The starting design was a 125-residue nanobody (VHH) directed at a DUF3060 domain-containing protein from Sphingomonas. All structures and binding changes described here were computed by a predictive model, not measured.

Target sequence: MHDFRKLAVMILAPIAASWALPAQAQTEFSGAGENSEIDCNGGTVQVEGASNTLTIRGACTGLNLTGAGNRIVIDLATKSTIQVEGADNQIRWRAPGEARPRISMTGAGNRIMREK

Starting nanobody: QVQLVESGGGVVQPGRSLRLSCAASGSISSRGVMGWYRQAPGKQRELVASILLSSDKTNYADSVKGRFTISRDNSKNTMYLQMNSLKPEDTAVYYCYANLRGRGPSGTYGWYDYWGQGTQVTVSS

Folding the sequences together gives this model.
């Protein structure tokens, strides 16, 4: 009687055969004086920089902007957030129907307004 | 918490040069934006030059492109604006600006704006 029961011990490991950790759809941009078009693919966008002009599409769930003098036009999802920390940034946003982003804004001269 | 102090302003004739300095006290993170604003009487402030701390990428307003150069010396926590070929329309108060990651006045980590006191640049014949 030799240890056939010990083969059952190999059933241990909680398999980290987990599906790939859900990568949150997150787009990052860092620039100075750039003009770009970004597709967020329904995710969030992180923007760091100065004097960039960005058009962001894809029904984004969030925008996080840090820096100065950036101009952004963004298409938002029904449930979304905008966070701005900096100076003289201008954000024009669109969203379906009557949906509005949750907005957090610190610094001086930042403007966030709906585009119709 | 950071303090910014400008120096190097003055009165010069058109075509001459000036170099502004902005000394930063306190810890400066590797991420953020520093730059120079200017404001003439009765005008809106204008961001004339900026530098991205993570990469040293720079940008300039069209009105100063080719004449002004922003740079920094990390060993001295100092940013510079080299202003060449100065024109009367460059006359303004120049402010050092930074948007930096760090602790704010309340001790909370985040992104914070800092402004210098301003230094006068006057270009006249």

Residues are numbered sequentially along each chain, not by an antibody scheme. Those not identified as the target's belong to the nanobody.

The nanobody lay across strands and loops rich in glycine and alanine. In CDR1, Arg31 formed a salt bridge and Gly32 a backbone hydrogen bond with target Glu48, while Val33 rested on target Gly49. In CDR2, Lys57 paired with target Glu34, and Leu52 and Asn59 covered target Ser30 to Gly33. CDR3 residues Tyr97, Trp111 and Asp113 lay over target Thr66, Ala68 and Glu85 to Ala87. From the framework, Tyr37 and Arg45 held target Asp88, and Leu47 touched target Ala68.

## Design 1: Arg31Tyr/Thr58Pro

Arg31Tyr replaced the salt-bridge partner of target Glu48, and Thr58Pro altered a CDR2 residue that only grazed target Ala32. The predicted effect on affinity was strongly detrimental. The variant could not be placed reliably on the target. Losing the charge pair or distorting the backbone with proline could each be responsible.

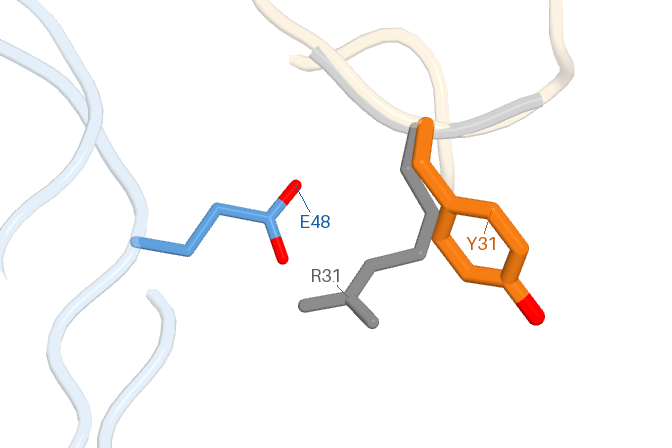
Arg31Tyr near target Glu48, overlaid on the earlier pose, with the old side chain gray, the new one orange and target residues blue. Here and below, any dashes link polar atoms that lie close in one sampled model; the text follows the consensus of the predictions, so the two can differ.

## Design 2: Asp113His

Asp113, in CDR3, rested against target Gly86 and was changed to histidine. Against the starting design, the variant lost heavily on predicted affinity. It had no dependable binding mode, leaving no contacts to explain why.

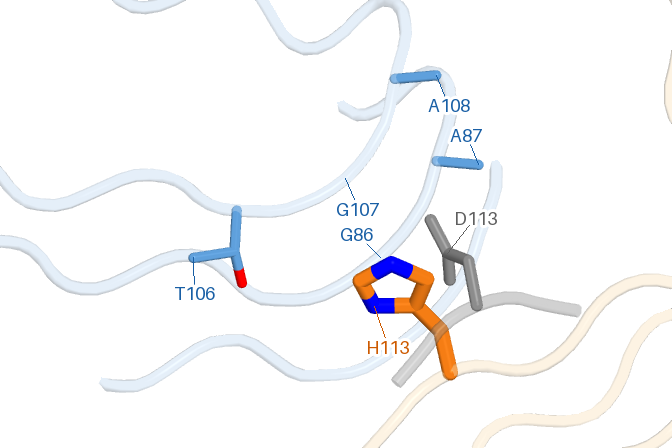
Asp113His with target Gly86, Ala87, Thr106, Gly107 and Ala108.

## Design 3: Ser54Arg/Trp111Tyr

Ser54, in CDR2, brushed target Ser30, while Trp111 leaned on target Thr66 and Glu85 and hydrogen-bonded to the latter through the backbone. With Ser54Arg/Trp111Tyr, the modelled complex seemed more tightly bound, and this design became the current lead.

Tyr111 kept the Thr66 contact and backbone bond and added a hydrogen bond to target Glu48. Arg54 only skimmed target Glu28, Ser30 and Glu48, and Asn59 lost a hydrogen bond to target Ser51. A hydroxyl and a positive charge both plausibly suit this acidic area, but their contributions were not separated.

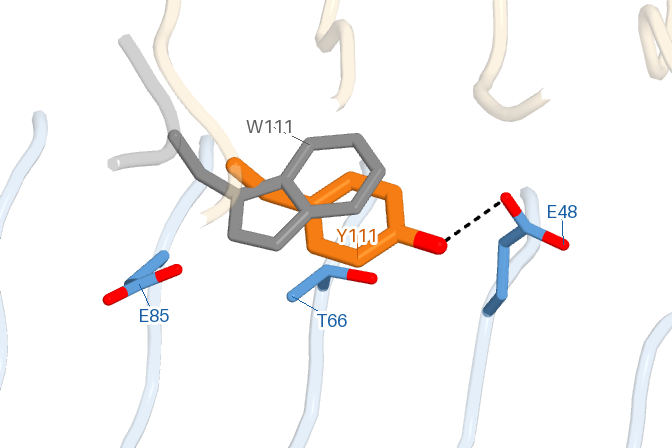
Trp111Tyr with target Glu48, Thr66 and Glu85.

## Design 4: Val33Ile/Tyr111Trp

Val33Ile enlarged the side chain over target Gly49, and Tyr111Trp restored tryptophan where tyrosine had engaged target Glu48, Thr66 and Glu85. The pair pushed predicted binding sharply downward.

Ile33 reached target Gly67 as well as Gly49, while Asn99 lost its contact with Gly67. Trp111 still covered target Thr66 and Glu85 but lacked the tyrosine's hydrogen bonds. Crowding by either larger residue, or the missing bonds, may account for the drop.

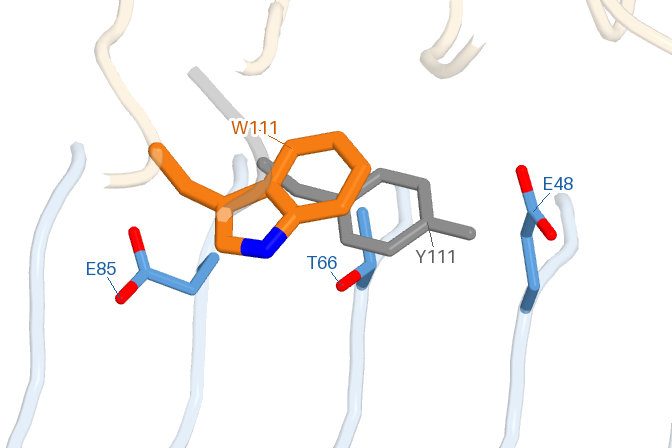
Tyr111Trp with target Glu48, Thr66 and Glu85.

## Design 5: Asp113His

Asp113His was applied to the lead carrying Arg54 and Tyr111, in which Asp113 still sat against target Gly86. Here, predicted binding was up, and the mutation was carried forward.

His113 hydrogen-bonded to target Glu85 through both backbone and side chain, and Tyr97 gained a bond to the backbone of target Ala87. A hydrogen-bond donor probably suits the neighbouring glutamate better than another acid does. Because the same mutation fared badly in design 2, its benefit apparently depended on Arg54, Tyr111 or both.

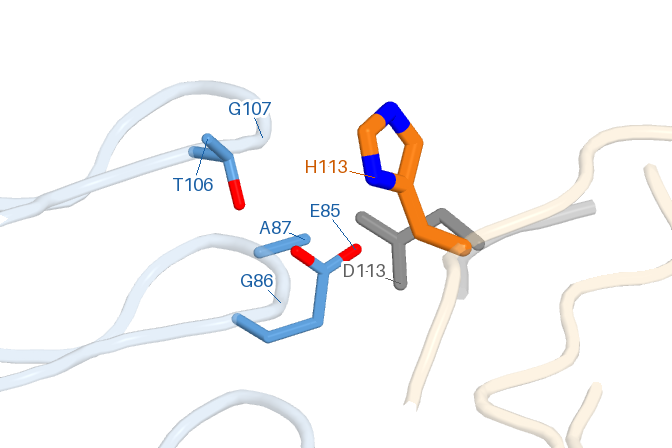
Asp113His with target Glu85, Gly86, Ala87, Thr106 and Gly107.

## Design 6: Asn59Lys

Asn59, which lay against target Ala32 and Gly33, was replaced with lysine. The expected effect on affinity was severely detrimental. No trustworthy pose emerged. A long, charged side chain may fit poorly against these small residues, which offer it no countercharge.

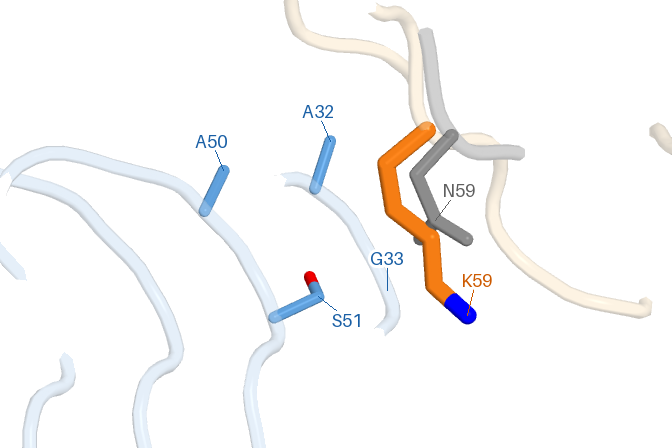
Asn59Lys with target Ala32, Gly33, Ala50 and Ser51.

## Design 7: Arg31Leu/Tyr111Phe

Arg31Leu removed the charge paired with target Glu48. Tyr111Phe removed the hydroxyl bonded to that same glutamate, from a ring resting on target Thr66. The variant fell far behind the current lead on predicted affinity, and its position on the target was uncertain. Leaving the carboxylate without these polar partners is a plausible cause, though neither mutation was tested alone.

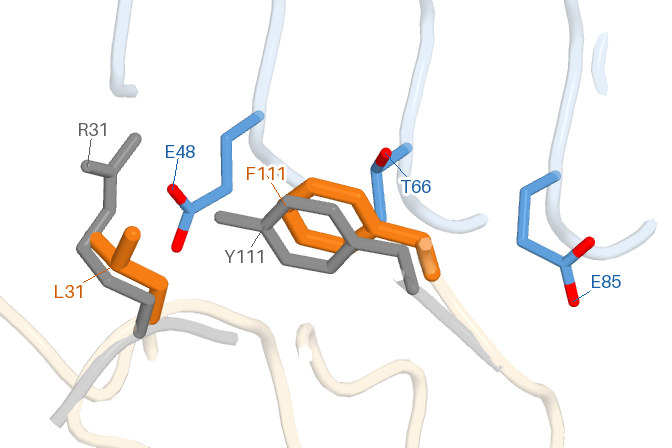
Arg31Leu and Tyr111Phe, overlaid on the earlier pose, with target Glu48, Thr66 and Glu85.

## Design 8: Ser50Pro/Asn99Val

Ser50, in CDR2, made only glancing contact with target Ala50. Asn99, in CDR3, touched target Thr66 and Gly67 and hydrogen-bonded to the backbone of target Glu85. With Ser50Pro/Asn99Val, the computed complex appeared tighter, and both mutations entered the lead.

Pro50 settled onto target Ala50, Val99 met target Thr66 and Glu85, and Val33 gained target Gly67. Compact nonpolar side chains probably fitted this shallow surface well, though the credit cannot be divided. Position 99 gave up its hydrogen bond and Tyr111 its bond to target Glu48, so neither appeared essential.

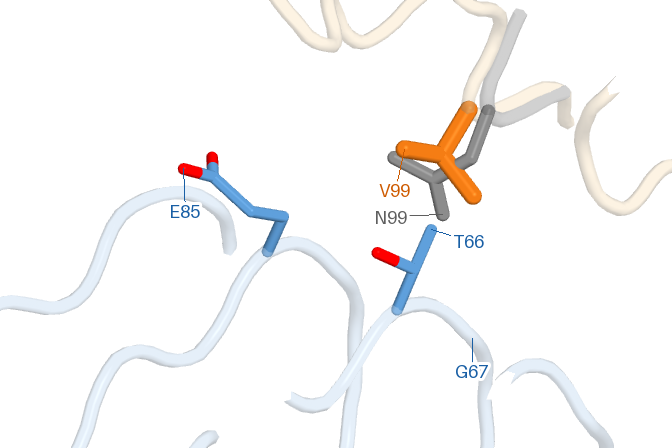
Asn99Val with target Thr66, Gly67 and Glu85, the earlier binder overlaid on the new pose.

## Design 9: Leu52Glu/Tyr97Pro

Leu52 covered target Gly31 and Gly49, while Tyr97 lay on target Ala87 and hydrogen-bonded to its backbone. Leu52Glu/Tyr97Pro drove predicted binding steeply downward.

Glu52 still touched the target but placed a negative charge close to its Glu48, and Pro97 made no lasting contact. Lys57 and His113 lost hydrogen bonds to target Ser30 and Thr106, respectively. Repulsion and the missing aromatic ring were both likely liabilities, which a new salt bridge from Arg54 to target Glu28 did not offset.

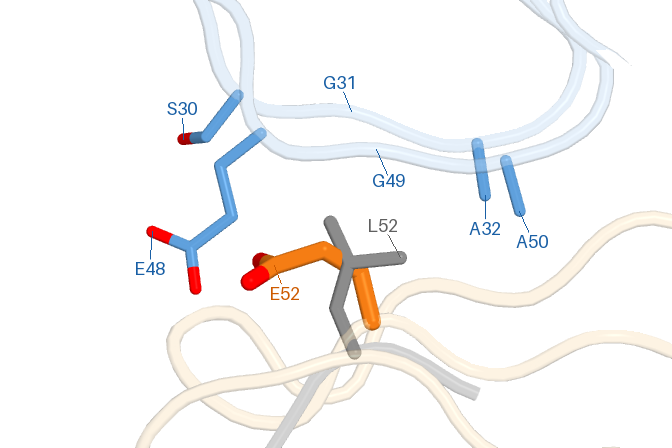
Leu52Glu with target Ser30, Gly31, Ala32, Glu48, Gly49 and Ala50.

## Design 10: Asn59Ser/Tyr97His

Asn59Ser shortened the residue against target Ala32 and Gly33, and Tyr97His put a smaller ring at target Ala87. Predicted binding was down by a wide margin.

Ser59 retained only target Ala32, and His97 scarcely reached Ala87, making no bond to its backbone. Both replacements may have been too short to maintain the fit.

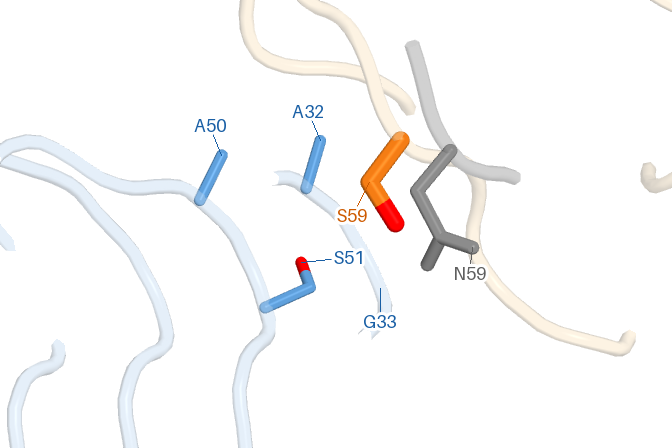
Asn59Ser with target Ala32, Gly33, Ala50 and Ser51.

## Design 11: Tyr97Lys

Tyr97Lys alone replaced the ring that contacted target Ala87 and bonded to its backbone. The predicted effect on affinity was highly unfavorable, and no convincing complex was obtained. This single change pointed to Tyr97 itself as important, probably because a flexible, charged chain cannot reproduce a broad ring with a well-placed hydroxyl.

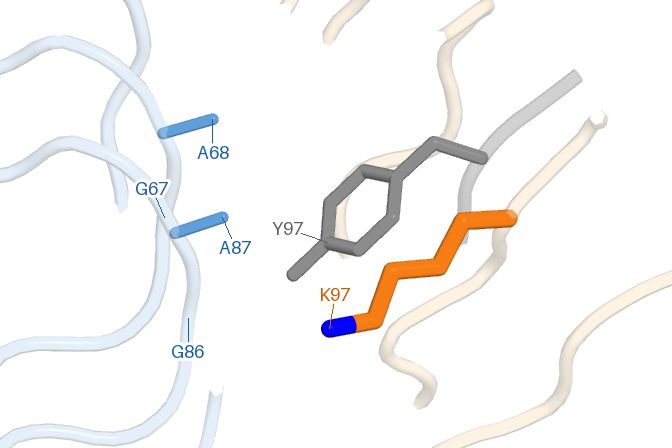
Tyr97Lys with target Gly67, Ala68, Gly86 and Ala87.

## Design 12: Tyr112Ser

Tyr112, in CDR3, had no persistent contact with the target and was changed to serine. The variant beat the current lead on predicted affinity and replaced it.

Ser112 likewise stayed off the target. However, Val99 gained target Gly67 and Gly86, and His113 traded a hydrogen bond to target Thr106 for one to Glu85 while losing target Gly107. The contacts offer no direct explanation, but removing the bulky ring may have let the loop settle differently.

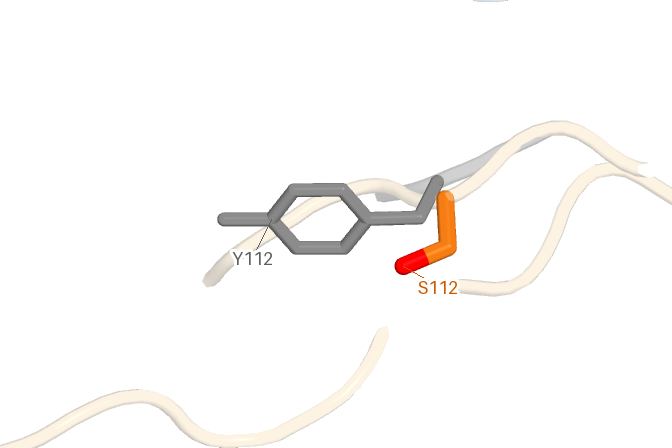
Tyr112Ser, with no target residue near enough to be drawn.

## Design 13: Arg31Lys/Tyr97Gln

Arg31Lys kept a positive charge at the position paired with target Glu48, and Tyr97Gln kept a hydrogen-bonding group at target Ala87. The modelled complex seemed much more loosely bound.

Lys31 held no stable contact, Gln97 only brushed target Ala87, and Lys57 lost its salt bridge to target Glu34. Charge and polarity alone apparently could not substitute for the reach and shape of the original pair.

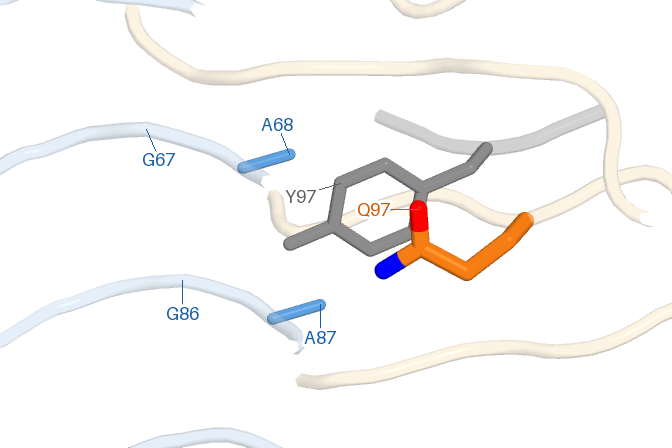
Tyr97Gln with target Gly67, Ala68, Gly86 and Ala87.

## Design 14: Lys57Arg/Tyr97Ile

Lys57 bridged to target Glu34 and hydrogen-bonded to the backbone of target Ser30, while Tyr97 held target Ala87. Lys57Arg/Tyr97Ile sent expected binding far lower.

Arg57 preserved the salt bridge but not the hydrogen bond, and Ile97 hardly met target Ala87. Arg54 gained a salt bridge to target Glu48, but Val99 and His113 lost some packing. Given design 11, losing Tyr97 could suffice to explain the result, so Arg57 cannot be judged separately.

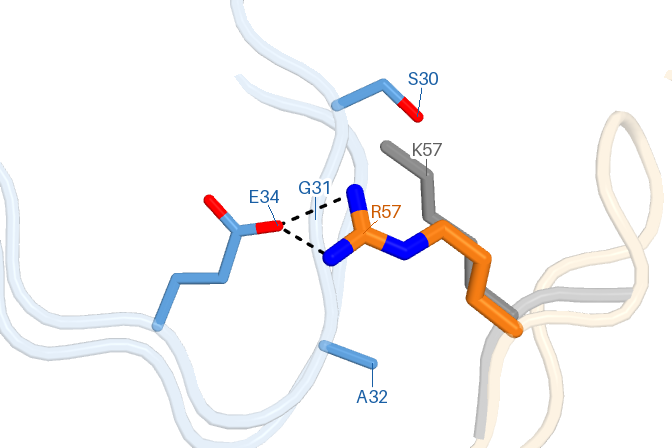
Lys57Arg with target Ser30, Gly31, Ala32 and Glu34.

## Design 15: Arg31Tyr/Gly32Ala

Arg31Tyr/Gly32Ala changed adjacent CDR1 residues that held target Glu48 by a salt bridge and a backbone hydrogen bond, respectively. Predicted binding was down, though less drastically than in the other losses.

Tyr31 found no steady partner, and Ala32 touched target Glu48 without the hydrogen bond. Val33 and Val99 both lost target Gly67. Arg101 took up a salt bridge to Glu48, which may have softened the loss.

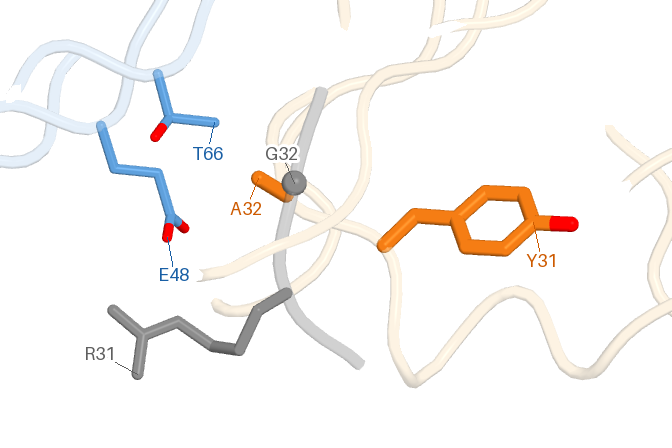
Arg31Tyr and Gly32Ala with target Glu48 and Thr66.

## The final design and the target's preferences

Design 12 was the best overall, carrying Ser50Pro/Ser54Arg/Asn99Val/Trp111Tyr/Tyr112Ser/Asp113His. Its interface was modelled with confidence, and its predicted binding was far stronger than that of the starting design.

Final nanobody: QVQLVESGGGVVQPGRSLRLSCAASGSISSRGVMGWYRQAPGKQRELVAPILLRSDKTNYADSVKGRFTISRDNSKNTMYLQMNSLKPEDTAVYYCYAVLRGRGPSGTYGYSHYWGQGTQVTVSS

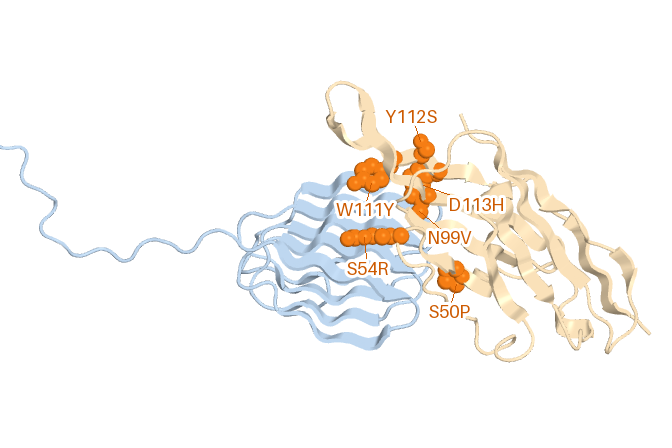
The final complex, with the target pale blue, the nanobody pale orange and side chains differing from the start as orange spheres.

The predictions favored a binder that supplied partners for the target's acidic residues: Arg31 and the Gly32 backbone for Glu48, Lys57 for Glu34, His113 for Glu85, and the never-varied Tyr37 and Arg45 for Asp88. His113 helped only once Arg54 and Tyr111 were present.

Over the target's glycine- and alanine-rich strands, they favored modest nonpolar side chains at Val33, Pro50, Leu52 and Val99, with a medium-sized, neutral Asn59. They also favored tyrosine at 97 for target Ala87, tyrosine at 111 over target Thr66 and Glu85, and a small serine at 112, outside the direct contacts.

The clearest changes to avoid were lysine at 59 or 97, each of which lowered predicted binding on its own. Every other design replacing Tyr97 or Arg31, and the one placing an acid at 52 near target Glu48, was also disfavored, although those mutations were tested only in pairs.